Scientist: This site on an archaeal TfoX N-terminal domain-containing protein mixes greasy methionines and aromatic rings with charged side chains and a glycine-rich loop. How does a nanobody cover the nonpolar parts while satisfying the polar groups beside them? Numbering runs sequentially along each chain, without an antibody scheme.

The target: MPSGANSLEKVRSVLPEITARKMMGEYLLYMDGILFGGIYDDRLLLKITKASSTMLKEYDSALPYDGGGEMILFSEPYDEELLKKVVMAMVPELRK

The starting nanobody: EVQLVESGGGLVQAGGSLRLSCVASGITIDHDEMAWYRQPPGNERDWVATIMGHRTEYADSVKGRFTVSRDNAKNTLYLQMNSLEPEDTATYYCWDGERQIWGQGTLVTVSS

Colleague: Each mutant is compared with the template, the best design so far. All structures and outcomes here are computed, and none is confirmed by experiment.

Scientist: Does H to D at position 54 make the modelled association less stable?

Colleague: Yes, it is predicted to be less stable. The binder's H54, in CDR2, hydrogen-bonds to target D66 through both backbone and side chain, and rests against G67. The mutant has no reliable placement. An acid beside D66 may be unwelcome, at least in this template.

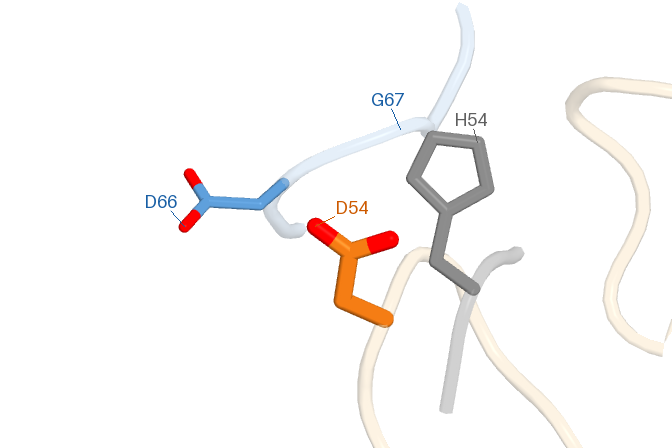
H to D at position 54 near target D66 and G67, with the old side chain gray, the new one orange and target residues blue. The close-ups each come from a single predicted structure, whose polar contacts are dashed; the text goes by what most predictions agree on, which may be fewer bonds.

Scientist: Verdict on R to K at position 55?

Colleague: Neutral, by prediction, so the template stays. Both side chains lie against target M24 from CDR2, and lysine's flexible carbon chain plausibly serves as well as arginine's.

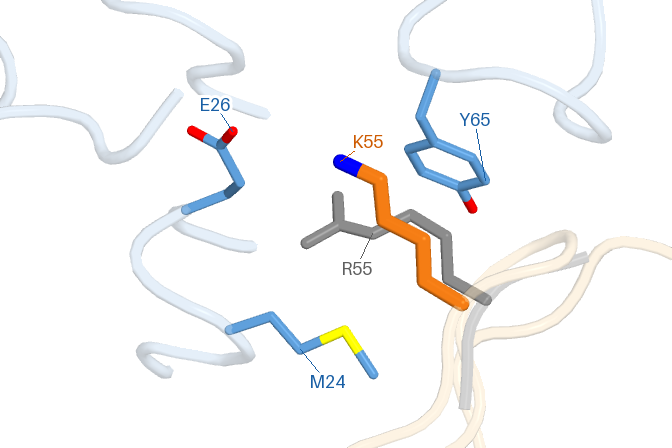
R to K at position 55, with target M24, E26 and Y65.

Scientist: After R to Y at position 55, does predicted binding go down?

Colleague: Yes, it goes down, and we keep arginine. No trustworthy pose replaces its contact with target M24. Since lysine is tolerated, I infer that a flexible, positive side chain suits this spot better than a rigid ring.

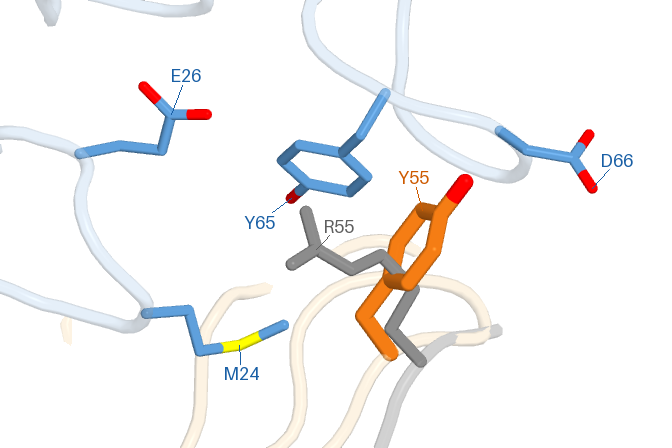
R to Y at position 55, with target M24, E26, Y65 and D66.

Scientist: Does E to M at position 98 strengthen predicted binding?

Colleague: No, predicted binding gets weaker. The binder's E98, in CDR3, forms a salt bridge with target K47. Methionine has no charge to offer, and the mutant's placement is uncertain, suggesting that this pairing helps anchor the loop.

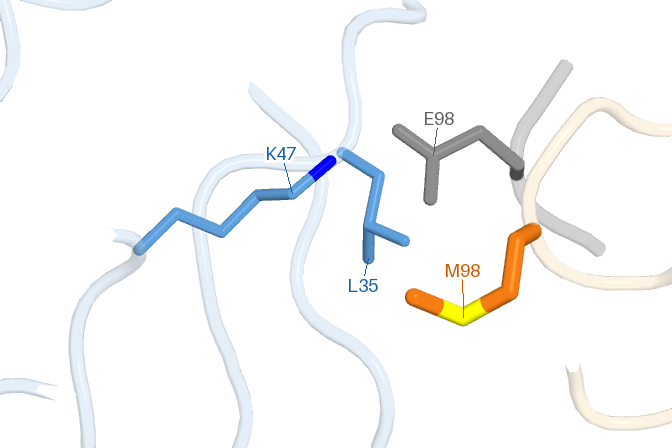
E to M at position 98, with target L35 and K47.

Scientist: Could W to Q at position 95 boost the computed affinity?

Colleague: No, it likely reduces it. The binder's W95, at the base of CDR3, lies against target R21 and M23, and a broad aromatic ring suits both arginine and methionine. The smaller, polar glutamine probably cannot replace that surface, and no dependable pose emerges.

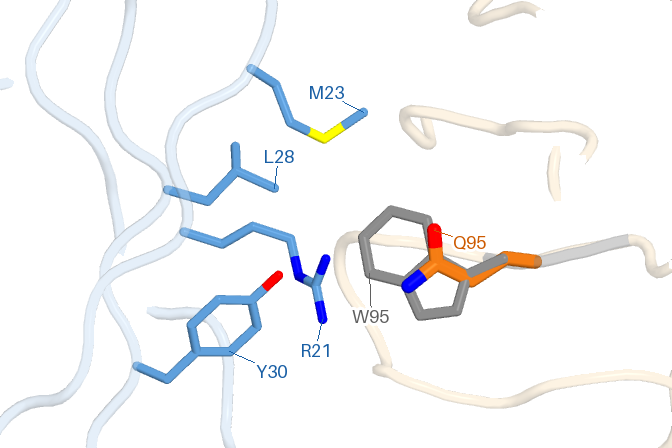
W to Q at position 95, laid onto the earlier design's pose, with target R21, M23, L28 and Y30.

Scientist: Does E to P at position 33 destabilize the modelled complex?

Colleague: No, the predicted association becomes more stable, and this mutant is the new template. The binder's E33, in CDR1, touches target M23 and L28 and hydrogen-bonds to Y65. Proline gives up that bond but keeps the packing, while binder R55 gains a hydrogen bond to the backbone of target M24. A compact nonpolar ring probably suits this greasy patch better than a charge, and may also stiffen the loop.

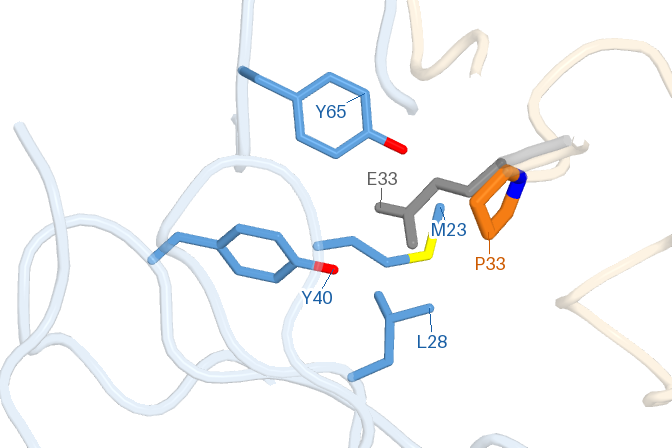
E to P at position 33, with target M23, L28, Y40 and Y65.

Scientist: What is the verdict on D to N at position 32?

Colleague: Beneficial in the prediction, so it joins P33 in the template. Neither side chain makes lasting contact with the target. However, neighbouring binder H31 gains a backbone hydrogen bond to target Y65 and settles against G68 and G69. The effect looks indirect, perhaps because removing the charge lets CDR1 sit differently.

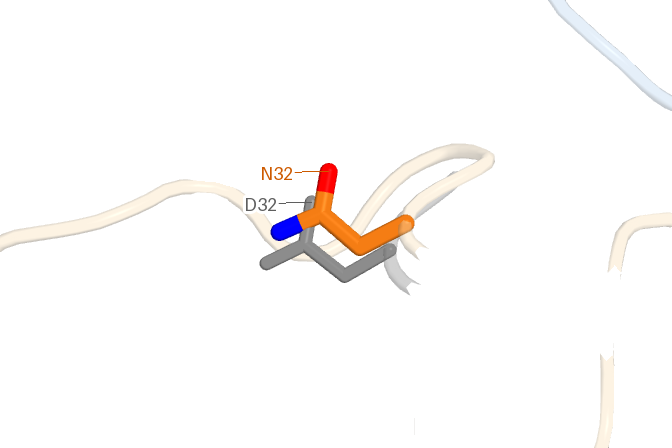
D to N at position 32, with no target residue close enough to be drawn.

Scientist: With W to R at position 95, does modelled binding drop?

Colleague: Yes, it drops. Tryptophan's packing against target R21 and M23 gives way to a positive charge close to R21. Repulsion may contribute, but uncharged glutamine also does worse, so losing the aromatic surface is the likely common cause.

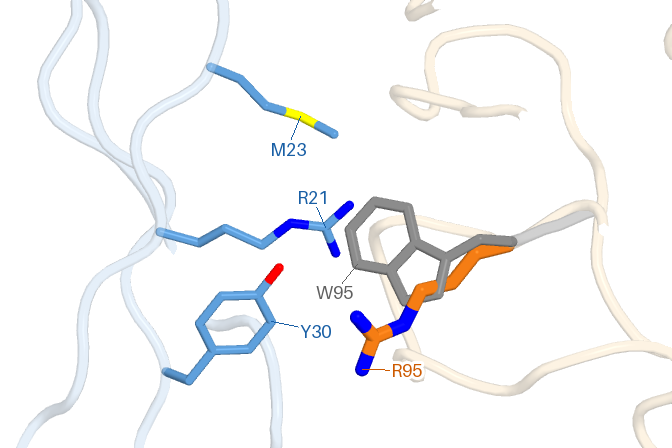
W to R at position 95, with target R21, M23 and Y30.

Scientist: Does G to S at position 53 strengthen binding in the model?

Colleague: No, predicted binding gets much weaker. The binder's G53, in CDR2, only grazes the target loop from Y65 to G68. Serine presses against Y65, while binder H31 loses its hydrogen bonds to target Y65 and G67 and its contact with G68. Even a small side chain seems to disturb the neighbouring loop's fit.

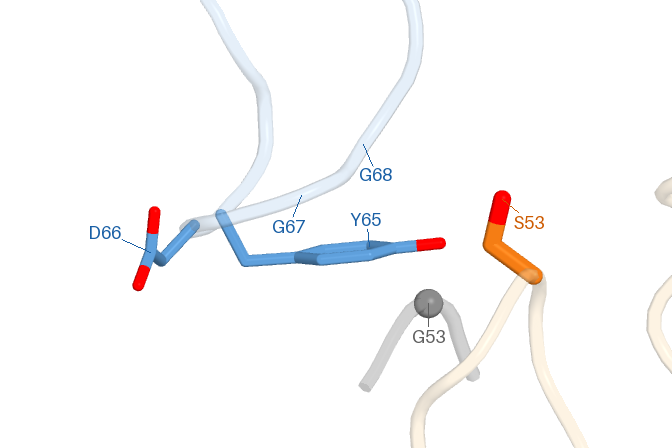
G to S at position 53, with target Y65, D66, G67 and G68.

Scientist: Could H to D at position 54 boost predicted affinity on the present template?

Colleague: No, it likely stays level, and histidine remains. Aspartate loses the side-chain hydrogen bond to target D66 but keeps the backbone one and the packing against D66 and G67. The same edit hurts the starting design, so its cost depends on context. Perhaps the CDR1 edits now steady the pose.

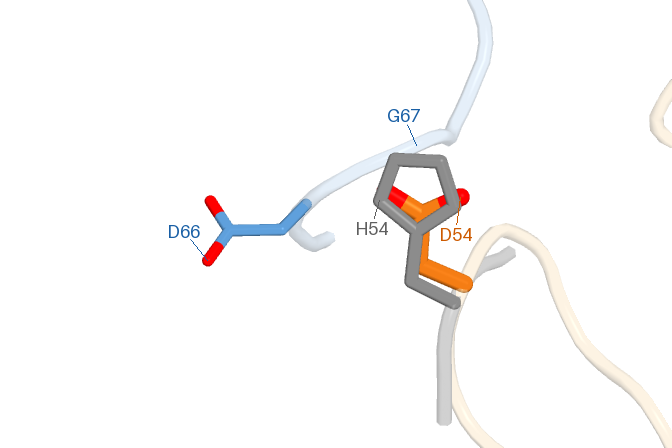
H to D at position 54 on the template carrying N32 and P33, with target D66 and G67.

Scientist: Does E to V at position 57 make the predicted association less stable?

Colleague: Yes, it becomes less stable. Both residues touch target M24 from CDR2, but with valine, binder H31 loses its backbone hydrogen bond to target Y65. The local contacts don't explain that distant change. A greasier residue beside a methionine is no automatic gain.

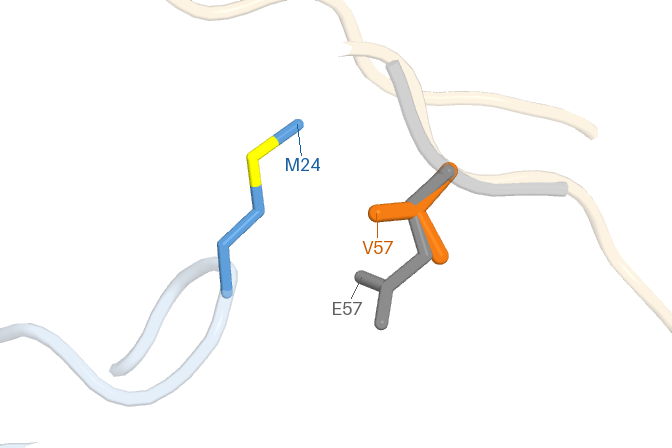
E to V at position 57, with target M24.

Scientist: Your verdict on Q to E at position 100?

Colleague: Detrimental, as computed. The binder's Q100, in CDR3, rests on target Y30 and hydrogen-bonds to the backbone of G33. Glutamate keeps the Y30 contact and gains a salt bridge to target R21, but loses the G33 bond. The new charge pair apparently does not make up for losing glutamine's hydrogen-donating amide.

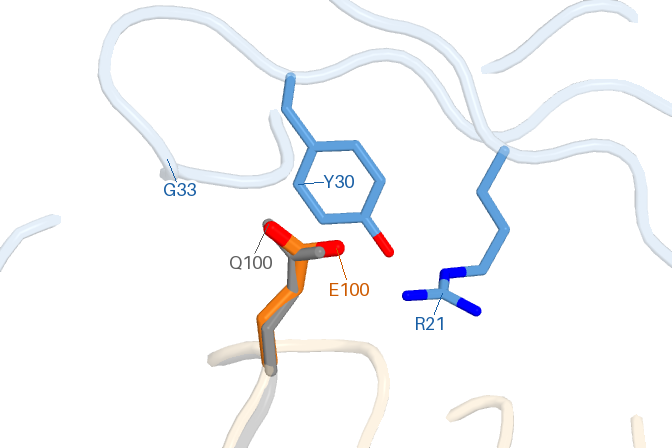
Q to E at position 100, with target R21, Y30 and G33.

Scientist: After H to R at position 54, does predicted binding fall?

Colleague: No, it stays level, and the template is unchanged. Arginine swaps histidine's side-chain hydrogen bond for a salt bridge with target D66, keeping the backbone bond and the packing against D66 and G67. With either charge tolerated on this template, those shared contacts probably matter most.

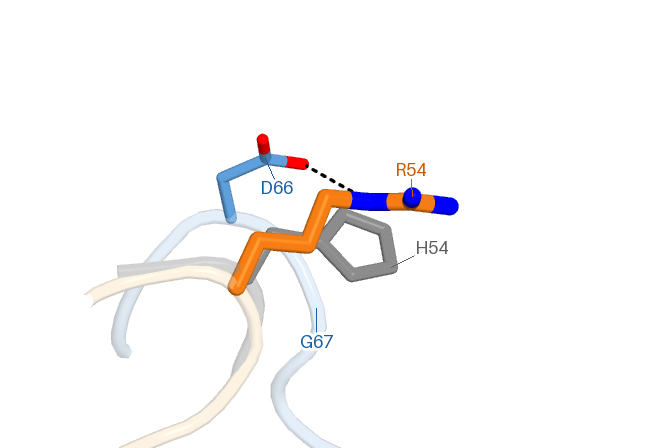
H to R at position 54, with target D66 and G67.

Scientist: Does G to N at position 97 strengthen the modelled interaction?

Colleague: No, predicted binding weakens. Asparagine keeps this CDR3 glycine's backbone hydrogen bond to target Y30, adds a bond to R21, and touches M23 and L28. But binder W95 loses its hold on target R21 and M23. The new side chain seems to displace a more valuable one.

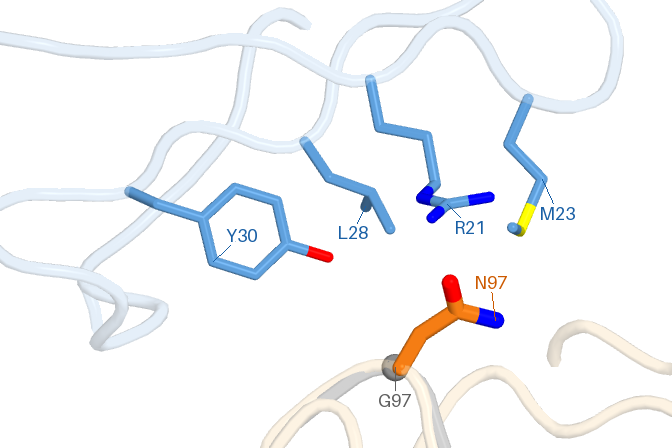
G to N at position 97, with target R21, M23, L28 and Y30.

Scientist: Could G to D at position 53 boost the expected affinity?

Colleague: No, it likely stays level, so glycine is retained. Binder H31 loses the same contacts as with serine. However, where glycine only brushes the target, aspartate packs against and hydrogen-bonds to Y65, and binder E57 gains a bond to the backbone of target M24. These gains may offset the loss.

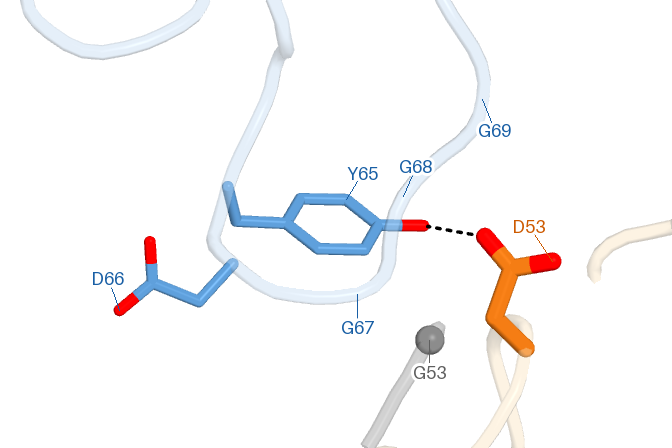
G to D at position 53, with target Y65, D66, G67, G68 and G69.

Scientist: Does G to F at position 53 make the computed complex less stable?

Colleague: Yes, predicted stability falls. The ring reaches target P64, Y65 and G68, but binder H31 again loses its bonds to target Y65 and G67 and its contact with G68. The added packing apparently cannot compensate. Size alone is no explanation, since serine costs more.

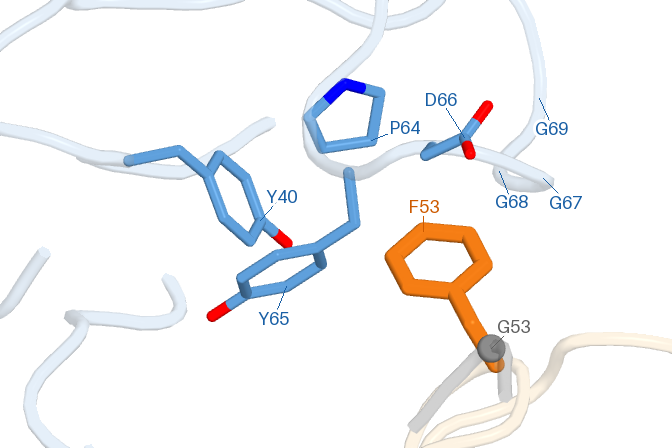
G to F at position 53, with target Y40, P64, Y65, D66, G67, G68 and G69.

Scientist: And the verdict on H to Q at position 31?

Colleague: Predicted to be neutral, and histidine stays. The binder's H31 hydrogen-bonds to target Y65 and G67 and lies against G68 and G69, whereas glutamine only skims them. The contacts don't explain why this costs so little, and it cautions against blaming the position 53 results on H31 alone.

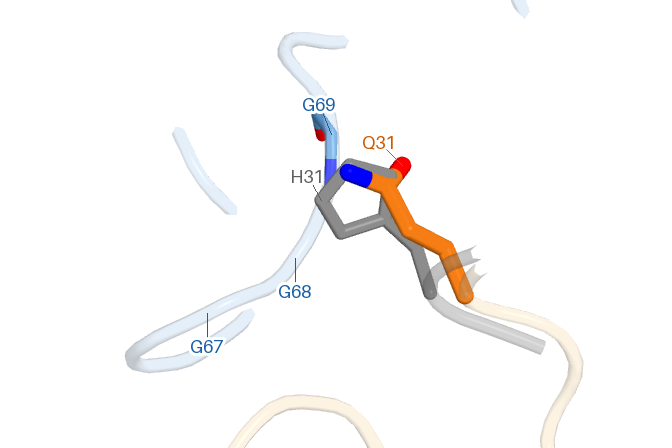
H to Q at position 31, with target G67, G68 and G69.

Scientist: After E to D at position 98, does predicted binding go down?

Colleague: No, it goes up, and this mutant becomes the template. Aspartate preserves the salt bridge with target K47 and adds a hydrogen bond between its own backbone and that of target L35. The shorter acid probably draws CDR3 closer while keeping the charge that methionine lacks.

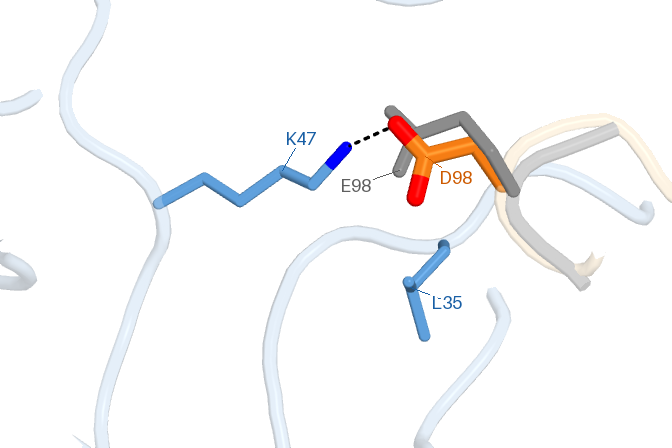
E to D at position 98, with target L35 and K47.

Scientist: Which design is best overall?

Colleague: The one carrying N32, P33 and D98. It is predicted to bind far better than the start, with a confidently modelled interface.

Its sequence: EVQLVESGGGLVQAGGSLRLSCVASGITIDHNPMAWYRQPPGNERDWVATIMGHRTEYADSVKGRFTVSRDNAKNTLYLQMNSLEPEDTATYYCWDGDRQIWGQGTLVTVSS

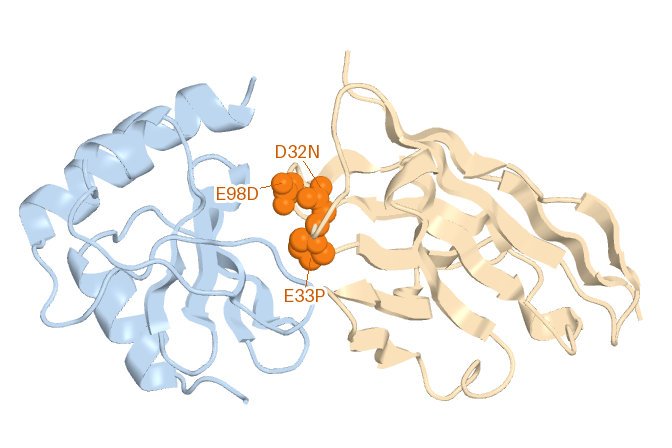
The whole final complex, with the target pale blue, the binder pale orange and side chains that differ from the start as orange spheres.

Scientist: So what does this target want from a binder?

Colleague: The predictions favor nonpolar cover for its greasy patch. Binder W95 supplies an aromatic face for target R21 and M23, and the compact P33 now touches target L28 and L35. Binder T50, M52, R55 and E57 gather around target M24, with a flexible, positive side chain preferred at 55.

Around that patch, they favor a short acid at binder 98 for target K47, an amide at 100 for the target's G33 backbone, and neutral asparagine at 32. Binder positions 31 and 54 meet the target's glycine-rich loop and tolerate some variation on the improved template. Binder Y37 also bonds to target R21, and binder R99 to the backbone of target L94, R95 and K96, though no edit tests either.

The predictions argue against losing the ring at binder 95 or the charge at 98, and against tyrosine at 55 or valine at 57. They favor keeping glycine at 97 and at 53, where aspartate merely breaks even. Above all, they discourage adding a contact at the expense of a neighbour's fit.